The binding site examined here, on an SseB N-terminal domain-containing protein from Leucobacter komagatae, posed a mixed chemical problem. Hydrophobic side chains and exposed strand backbone lay among arginines and acidic residues, so a binder had to cover nonpolar surface while accommodating charges of both signs. All structures and binding outcomes were computed, with a model scoring each interface, and none was measured.

Target sequence: MIPPVLYLPMRMSDDGTSGADLRELPDGRRALLAYTALDRLALQCGEEQPWSLVGIEALAELKSEHKFDVVAFDPEIAPQLRVGGKLL

Starting nanobody: EVKLVESGGGLVQPGGSLRLSCAASGSISSFFAIGWYRQTPGKQRDLVADILGVMNINYGDSVKGRFTISRDNTKNTVYLQMNSLKPEDTAVYYCYGVTISDIEYWGQGTQVTVSS

Co-folded model of the target and the binder:
């Protein structure tokens, strides 16, 4: 069951812009990381992880604009993949 | 370091079933994506099925409705139930996992042959 809003970890790009954290799969699909609850995002990504709130309808718009290909919901993150309370 | 080991491949007649298992030497909960690709004679690995995060399951078009992916995090194992097998499903099936750091882990592969 997908809630009406999702919490997206945000990432700073090398050119200084910020956007949703996307990770590439072996076949080239770009996976959007998304959490169904803020406490899950904080637990998995860290207490200092920047995040944005997005509604399901806005997410559908972003998908239609090819901003991502698939969603990874509530991914678990090993502690060594966090530094300073944020995702690497 | 996590290692992935496939099992369950073999020779089966068309219309038959097989269940593949992928045992991990460590926790699979750290993979944001885990699943199966296959490589047919001739080339190119194609997506068979994967699970992204805890619930988003994706299938390749040619296997939808026939194959089912699942996982058991307490056993660190991913399964692929393959039903209604066809000769074109003949391939080496690879288990894979991807971490947030974009490190890809691949098993050695298990052969599935569908032939009368």

Residues are numbered sequentially along each chain, not by an antibody scheme. In the starting model, CDR2 lay along target V70 to D74, and binder D50 formed a salt bridge with target R29. CDR1 touched target R23, L25 and E76, while CDR3 and the framework surrounded target P26. Each candidate was made from the best design so far and compared with it.

## Candidate 1: I100V

I100V gave a better predicted binder and was carried forward. At this CDR3 position, isoleucine had packed against target R23, L33 and I77. Valine, a carbon shorter, kept the backbone hydrogen bond to target R23 and the contact with I77, but traded the other packing for target L81. The gain may reflect better seating toward that helix residue.

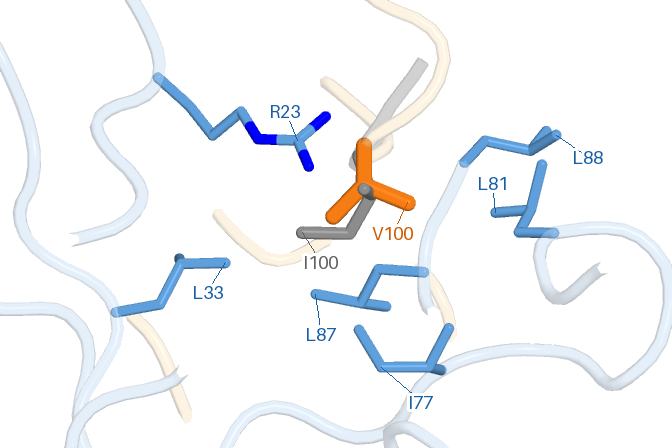
I100V, with the old side chain in gray, the new one in orange, and target residues including R23, L33, I77 and L81 in blue. Here and below, any dashes link polar atoms that lie close in one sampled model; the text follows the consensus of the predictions, so the two can differ.

## Candidate 2: A33V+V54F+M55G

A33V+V54F+M55G was predicted to be severely damaging. The model could not place the binder reliably, leaving no new contacts to interpret. Binder A33 had grazed target L25, V54 had paired its backbone with target F73, and M55 had covered target I2 and F73. Added bulk or lost cover could have been responsible.

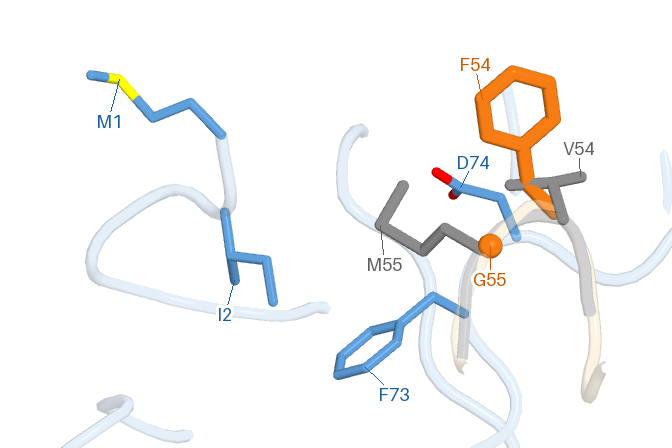
V54F and M55G beside target M1, I2, F73 and D74.

## Candidate 3: S29H+G53S+Y96A

With S29H+G53S+Y96A, the modelled interface deteriorated sharply. Histidine still hydrogen-bonded to target E76, but alanine gave up the tyrosine's packing on target P26. The new S53 bonded to the backbone of target F73, while binder V54 lost its own backbone bond there and Y37 lost its bond to target D27. This suggested a displaced CDR2, though no single cause was isolated.

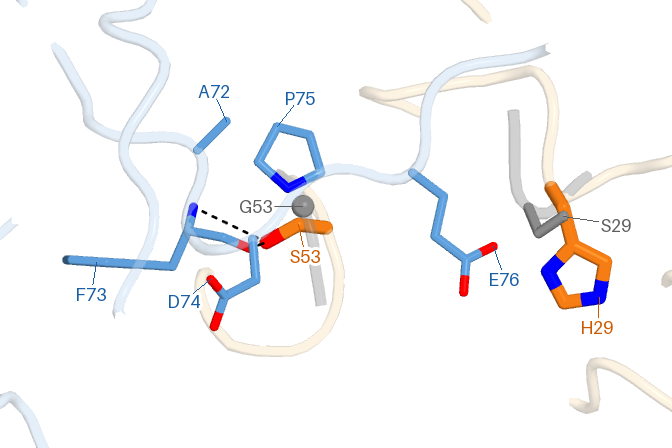
G53S and S29H along target A72 to E76.

## Candidate 4: V54T

V54T was predicted to be tolerated, with no clear gain, and was not adopted at this stage. Threonine, shaped much like valine, preserved the backbone pairing with target F73 and the packing on D74. It added a hydrogen bond to the backbone of target F73, which perhaps only repaid the cost of taking a hydroxyl out of water.

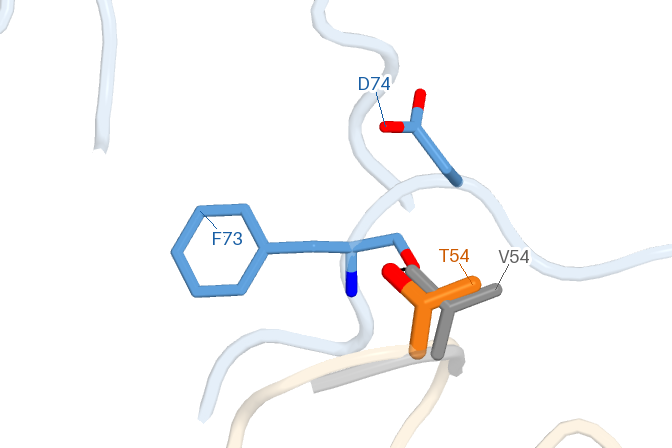
V54T next to target F73 and D74.

## Candidate 5: S29G+F32W+A33L+V100G

S29G+F32W+A33L+V100G ranked far lower. No dependable complex emerged. The glycines removed side chains that had engaged target E76, I77 and L81, while the other substitutions added bulk near target L25. Binder position 33 had again been enlarged, but its role could not be separated from the rest.

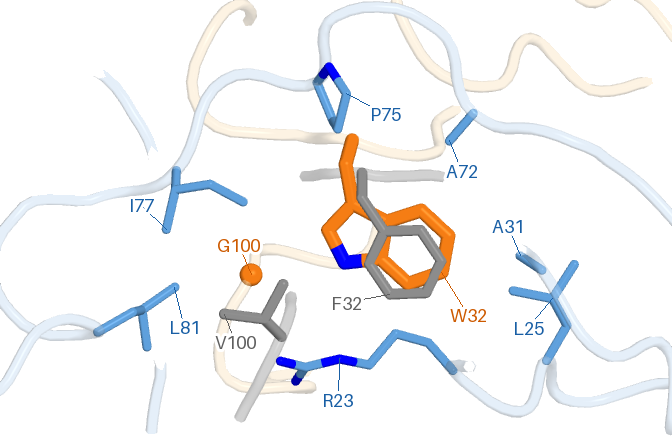
F32W and V100G among target R23, L25, I77 and L81.

## Candidate 6: S29K+S30T+M55F+V98I

S29K+S30T+M55F+V98I was superior by the score and became the best design so far. Lysine turned a hydrogen bond with target E76 into a salt bridge, and threonine packed on target E76 and A78, which serine had only brushed. Phenylalanine took over methionine's contacts with target I2 and F73, and isoleucine reached target L25 as well as P26.

Elsewhere, binder V100 met target L87, S101 met target L81 and D102 paired with target R23, while E104 left target P26. Charge pairing and fuller packing both plausibly helped, but the credit belonged to the set.

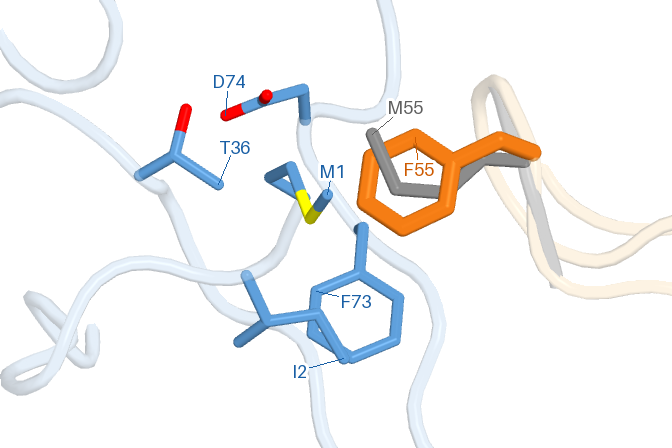
M55F with target I2, F73 and neighboring residues.

## Candidate 7: F32L

F32L ranked about level and was set aside. Leucine kept the packing on target R23 but lost target L25. The hydrogen bond from binder Y37 to target D27 also disappeared, as did the salt bridge from binder D102 to target R23. Neither these links nor the aromatic ring appeared essential.

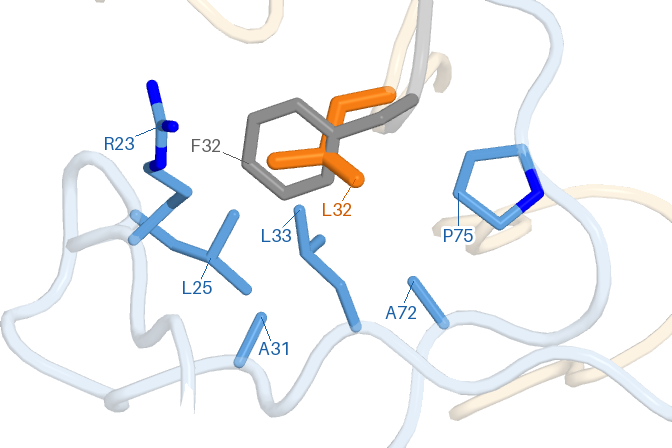
F32L near target R23, L25 and L33.

## Candidate 8: G53T

G53T produced a much poorer predicted binder. Threonine pressed against target A72, F73 and P75, which glycine had scarcely touched. Its neighbor, binder V54, lost both the backbone bond to target F73 and the packing on D74, and binder Y37 released target D27. There was probably no room for this side chain without shifting the loop.

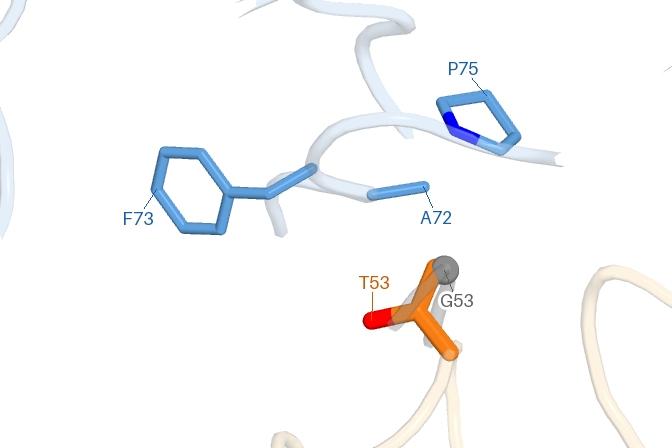
G53T against target A72, F73 and P75.

## Candidate 9: V100Y

V100Y left the modelled interface about as good as before, so valine stayed. Tyrosine retained valine's contacts, added packing on target D21, R23, L33 and L81, and hydrogen-bonded to target R11, D21 and R23. The position evidently had room for a large residue, so valine's earlier edge over isoleucine was unlikely to be about size alone. The contacts did not explain why this richer network brought no gain.

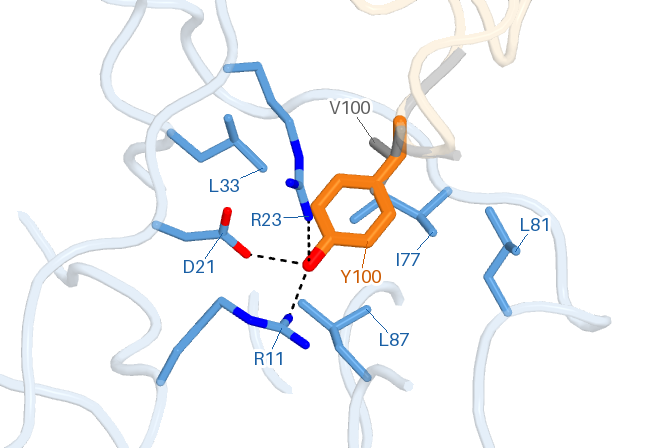
V100Y surrounded by target R11, D21, R23, L33, I77, L81 and L87.

## Candidate 10: K29R

K29R was neither superior nor inferior by the score, and lysine was retained. Arginine reproduced both the packing and the salt bridge with target E76. Either long, positively charged side chain seemed to suit this glutamate.

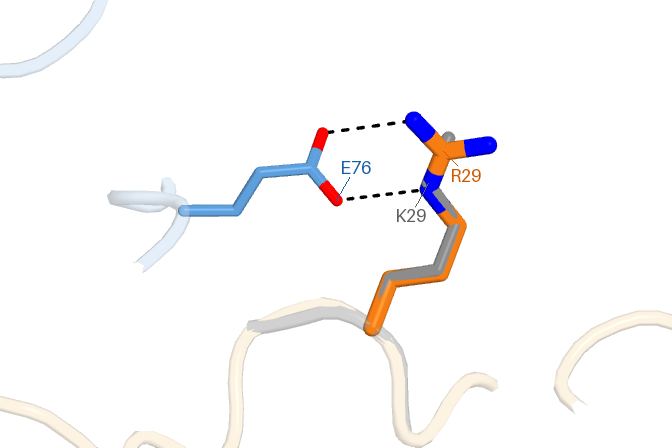
K29R facing target E76.

## Candidate 11: K29R+D50S+S101A+D102A

K29R+D50S+S101A+D102A was predicted to be damaging. The pairing with target E76 and the packing on target L81 survived, but binder positions 50 and 102 lost their salt bridges to target R29 and R23, respectively. Binder N58 picked up a hydrogen bond to target R29, and I98 slipped off target L25. Since K29R alone had been neutral and candidate 7 had shed the D102 bridge harmlessly, D50S was the leading suspect, though it was never tested alone.

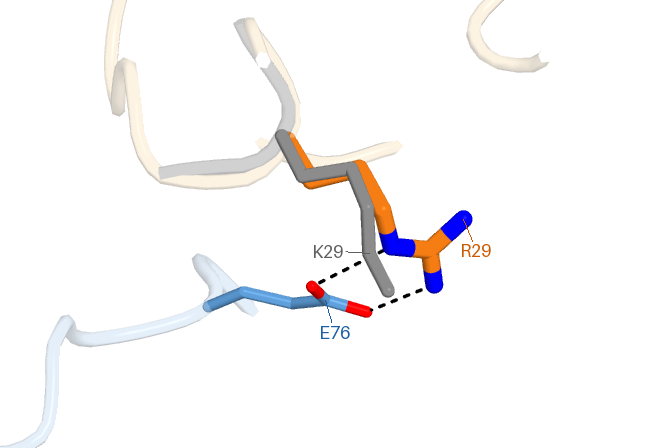
K29R and target E76.

## Candidate 12: A33I+L52I+V54M+Y96V

A33I+L52I+V54M+Y96V was greatly inferior by the score. The binder had no trustworthy placement. The substitutions had altered residues touching target L25, P26 and the stretch from V70 to D74 all at once. Like the other candidates that could not be placed, this one enlarged binder A33, a suggestive pattern that fell short of proof.

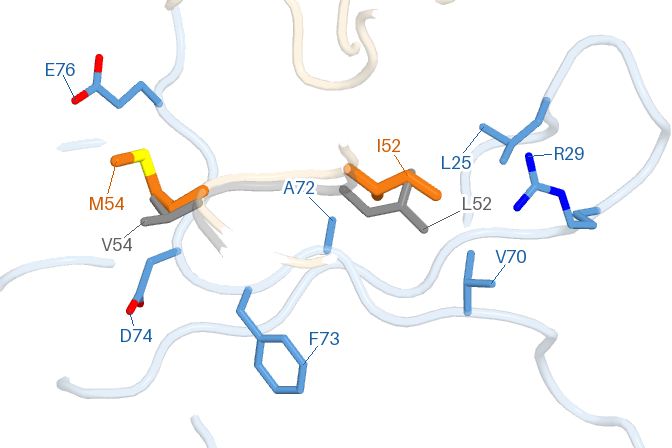
L52I and V54M near target L25, V70, A72, F73 and D74.

## Candidate 13: G53S

With G53S alone, the design ranked far lower. Serine packed on target A72, F73 and P75 and hydrogen-bonded to the backbone of F73 and D74. However, binder I98 came away from target L25 and P26, and Y37 from target D27. As with threonine, a side chain here seemed to gain local contacts by disturbing the wider fit. This substitution could account for much of the decline in candidate 3.

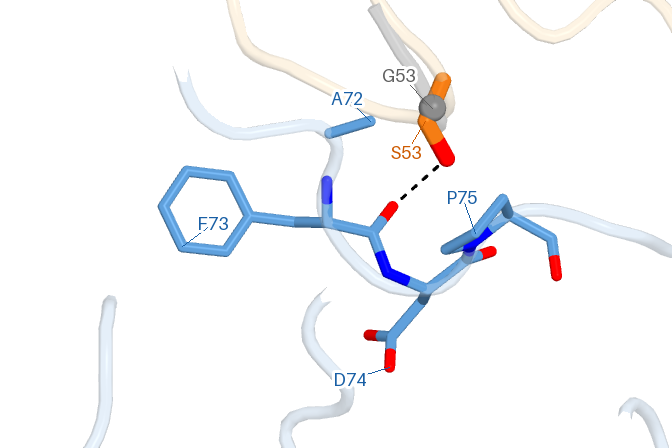
G53S alongside target A72, F73, D74 and P75.

## Candidate 14: K29S+T30S+F55M+V100I

Under K29S+T30S+F55M+V100I, the modelled interface deteriorated greatly. These reversions restored the starting sequence except for I98. The salt bridge to target E76 became a hydrogen bond, binder position 30 loosened from target E76 and A78, and methionine missed target I2. CDR3 also lost target L81, L87 and the salt bridge to R23. V98I by itself therefore could not sustain the earlier gains.

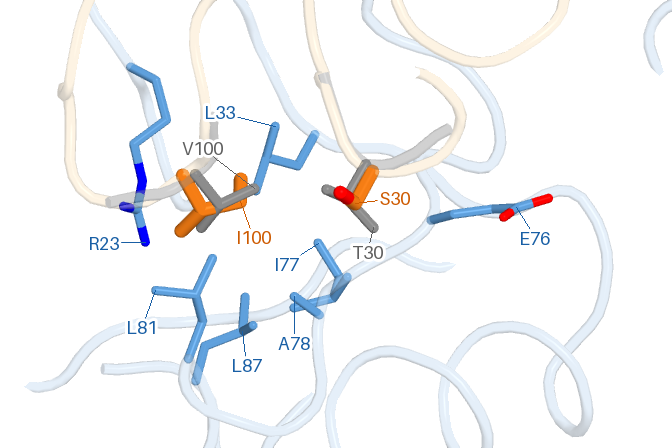
V100I and T30S with target R23, L33, E76, I77 and A78.

## Candidate 15: F32L+V54T+D102N

F32L+V54T+D102N was predicted to be advantageous, and all three were carried forward. Leucine again kept target R23 but not L25. Threonine held the backbone pairing with target F73 and hydrogen-bonded to the backbone of D74 instead of packing on it. Asparagine gave up the salt bridge to target R23 and only skimmed E24.

The first two substitutions had been neutral singly, V54T in an earlier background, so the gain could have come from D102N or from the combination. Removing a negative charge near target E24 may have helped.

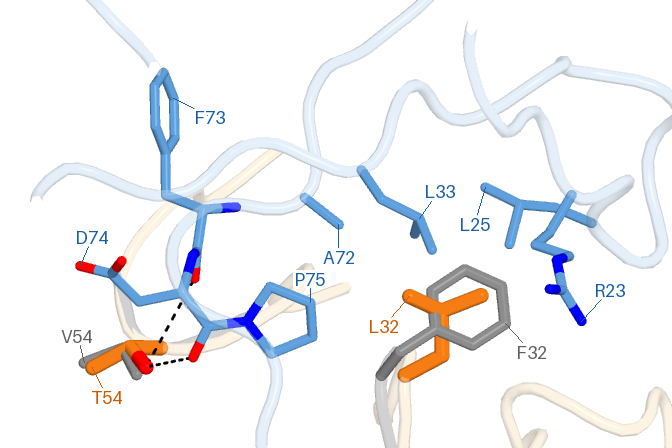
F32L and V54T with target R23, L25, F73 and D74.

## Candidate 16: K29I

K29I made a poorer predicted binder. Isoleucine could not replace the salt bridge to target E76 and found no stable partner, while binder T30 lost target A78. Together with the neutral arginine result, this suggested that a long, positive side chain helped hold CDR1 in place.

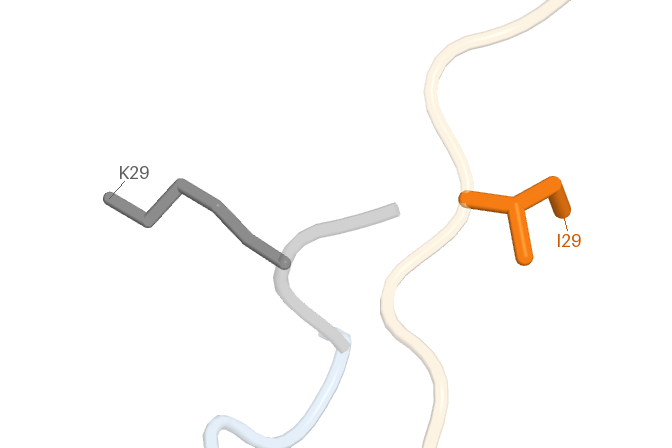
K29I, with the old binder superimposed on the new pose and no target residue near enough to be drawn.

## Candidate 17: L52V

L52V ranked higher and was kept. Leucine had touched target L25, V70, V71 and A72, whereas valine retained only V70 and A72. Binder L32 now packed on target L25. The shorter side chain may have let the neighboring loops settle more comfortably against the target.

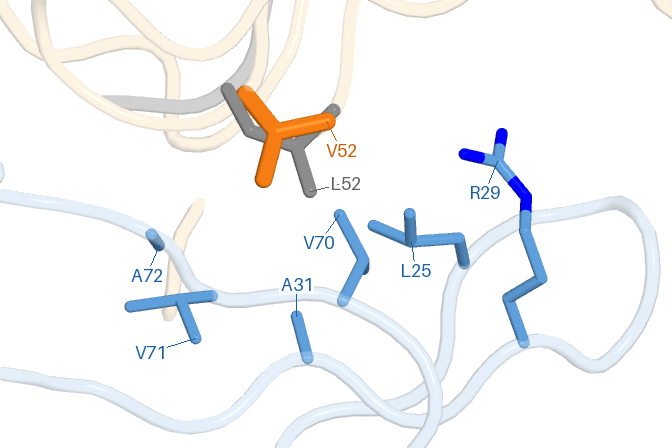
L52V near target L25, V70, V71 and A72.

## The resulting design

Candidate 17 was the best design overall, with a confidently modelled interface and far better predicted binding than the starting nanobody. It carried S29K+S30T+F32L+L52V+V54T+M55F+V98I+I100V+D102N.

Final sequence: EVKLVESGGGLVQPGGSLRLSCAASGSIKTFLAIGWYRQTPGKQRDLVADIVGTFNINYGDSVKGRFTISRDNTKNTVYLQMNSLKPEDTAVYYCYGITVSNIEYWGQGTQVTVSS

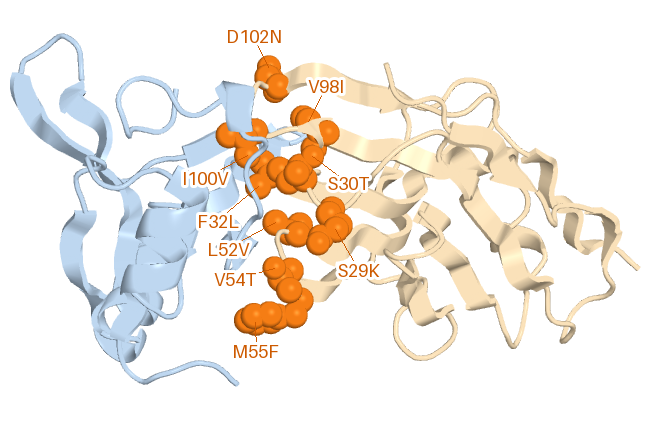
The whole final complex, with the target in pale blue, the binder in pale orange, and side chains that differ from the start as orange spheres.

## What the predictions favored

Along target V70 to P75, the predictions favored a close-fitting CDR2: valine over leucine at binder position 52, glycine at 53, and valine or threonine at 54, with its backbone bonded to target F73. Binder F55 covered target I2 and F73, although its individual benefit was not established, and N56 bonded to the backbone of target V71.

Among the charges, target E76 was best served by lysine or arginine at binder position 29, with T30 packing alongside. Binder D50 appeared worth keeping opposite target R29, whereas the salt bridge from position 102 was dispensable.

Target L25 and P26 were covered by nonpolar and aromatic side chains, chiefly binder L32, Y96, I98 and W106, with Y37 at neighboring target D27. Binder position 100 bonded through its backbone to target R23 and packed near I77, where valine outranked isoleucine and tyrosine matched valine.

The predictions argued most clearly against a side chain at binder position 53, and also against isoleucine at 29. Enlarging binder A33 was suspect, on evidence from combinations only. Extra contacts were no guarantee of better predicted binding, especially when they came at the expense of the existing fit.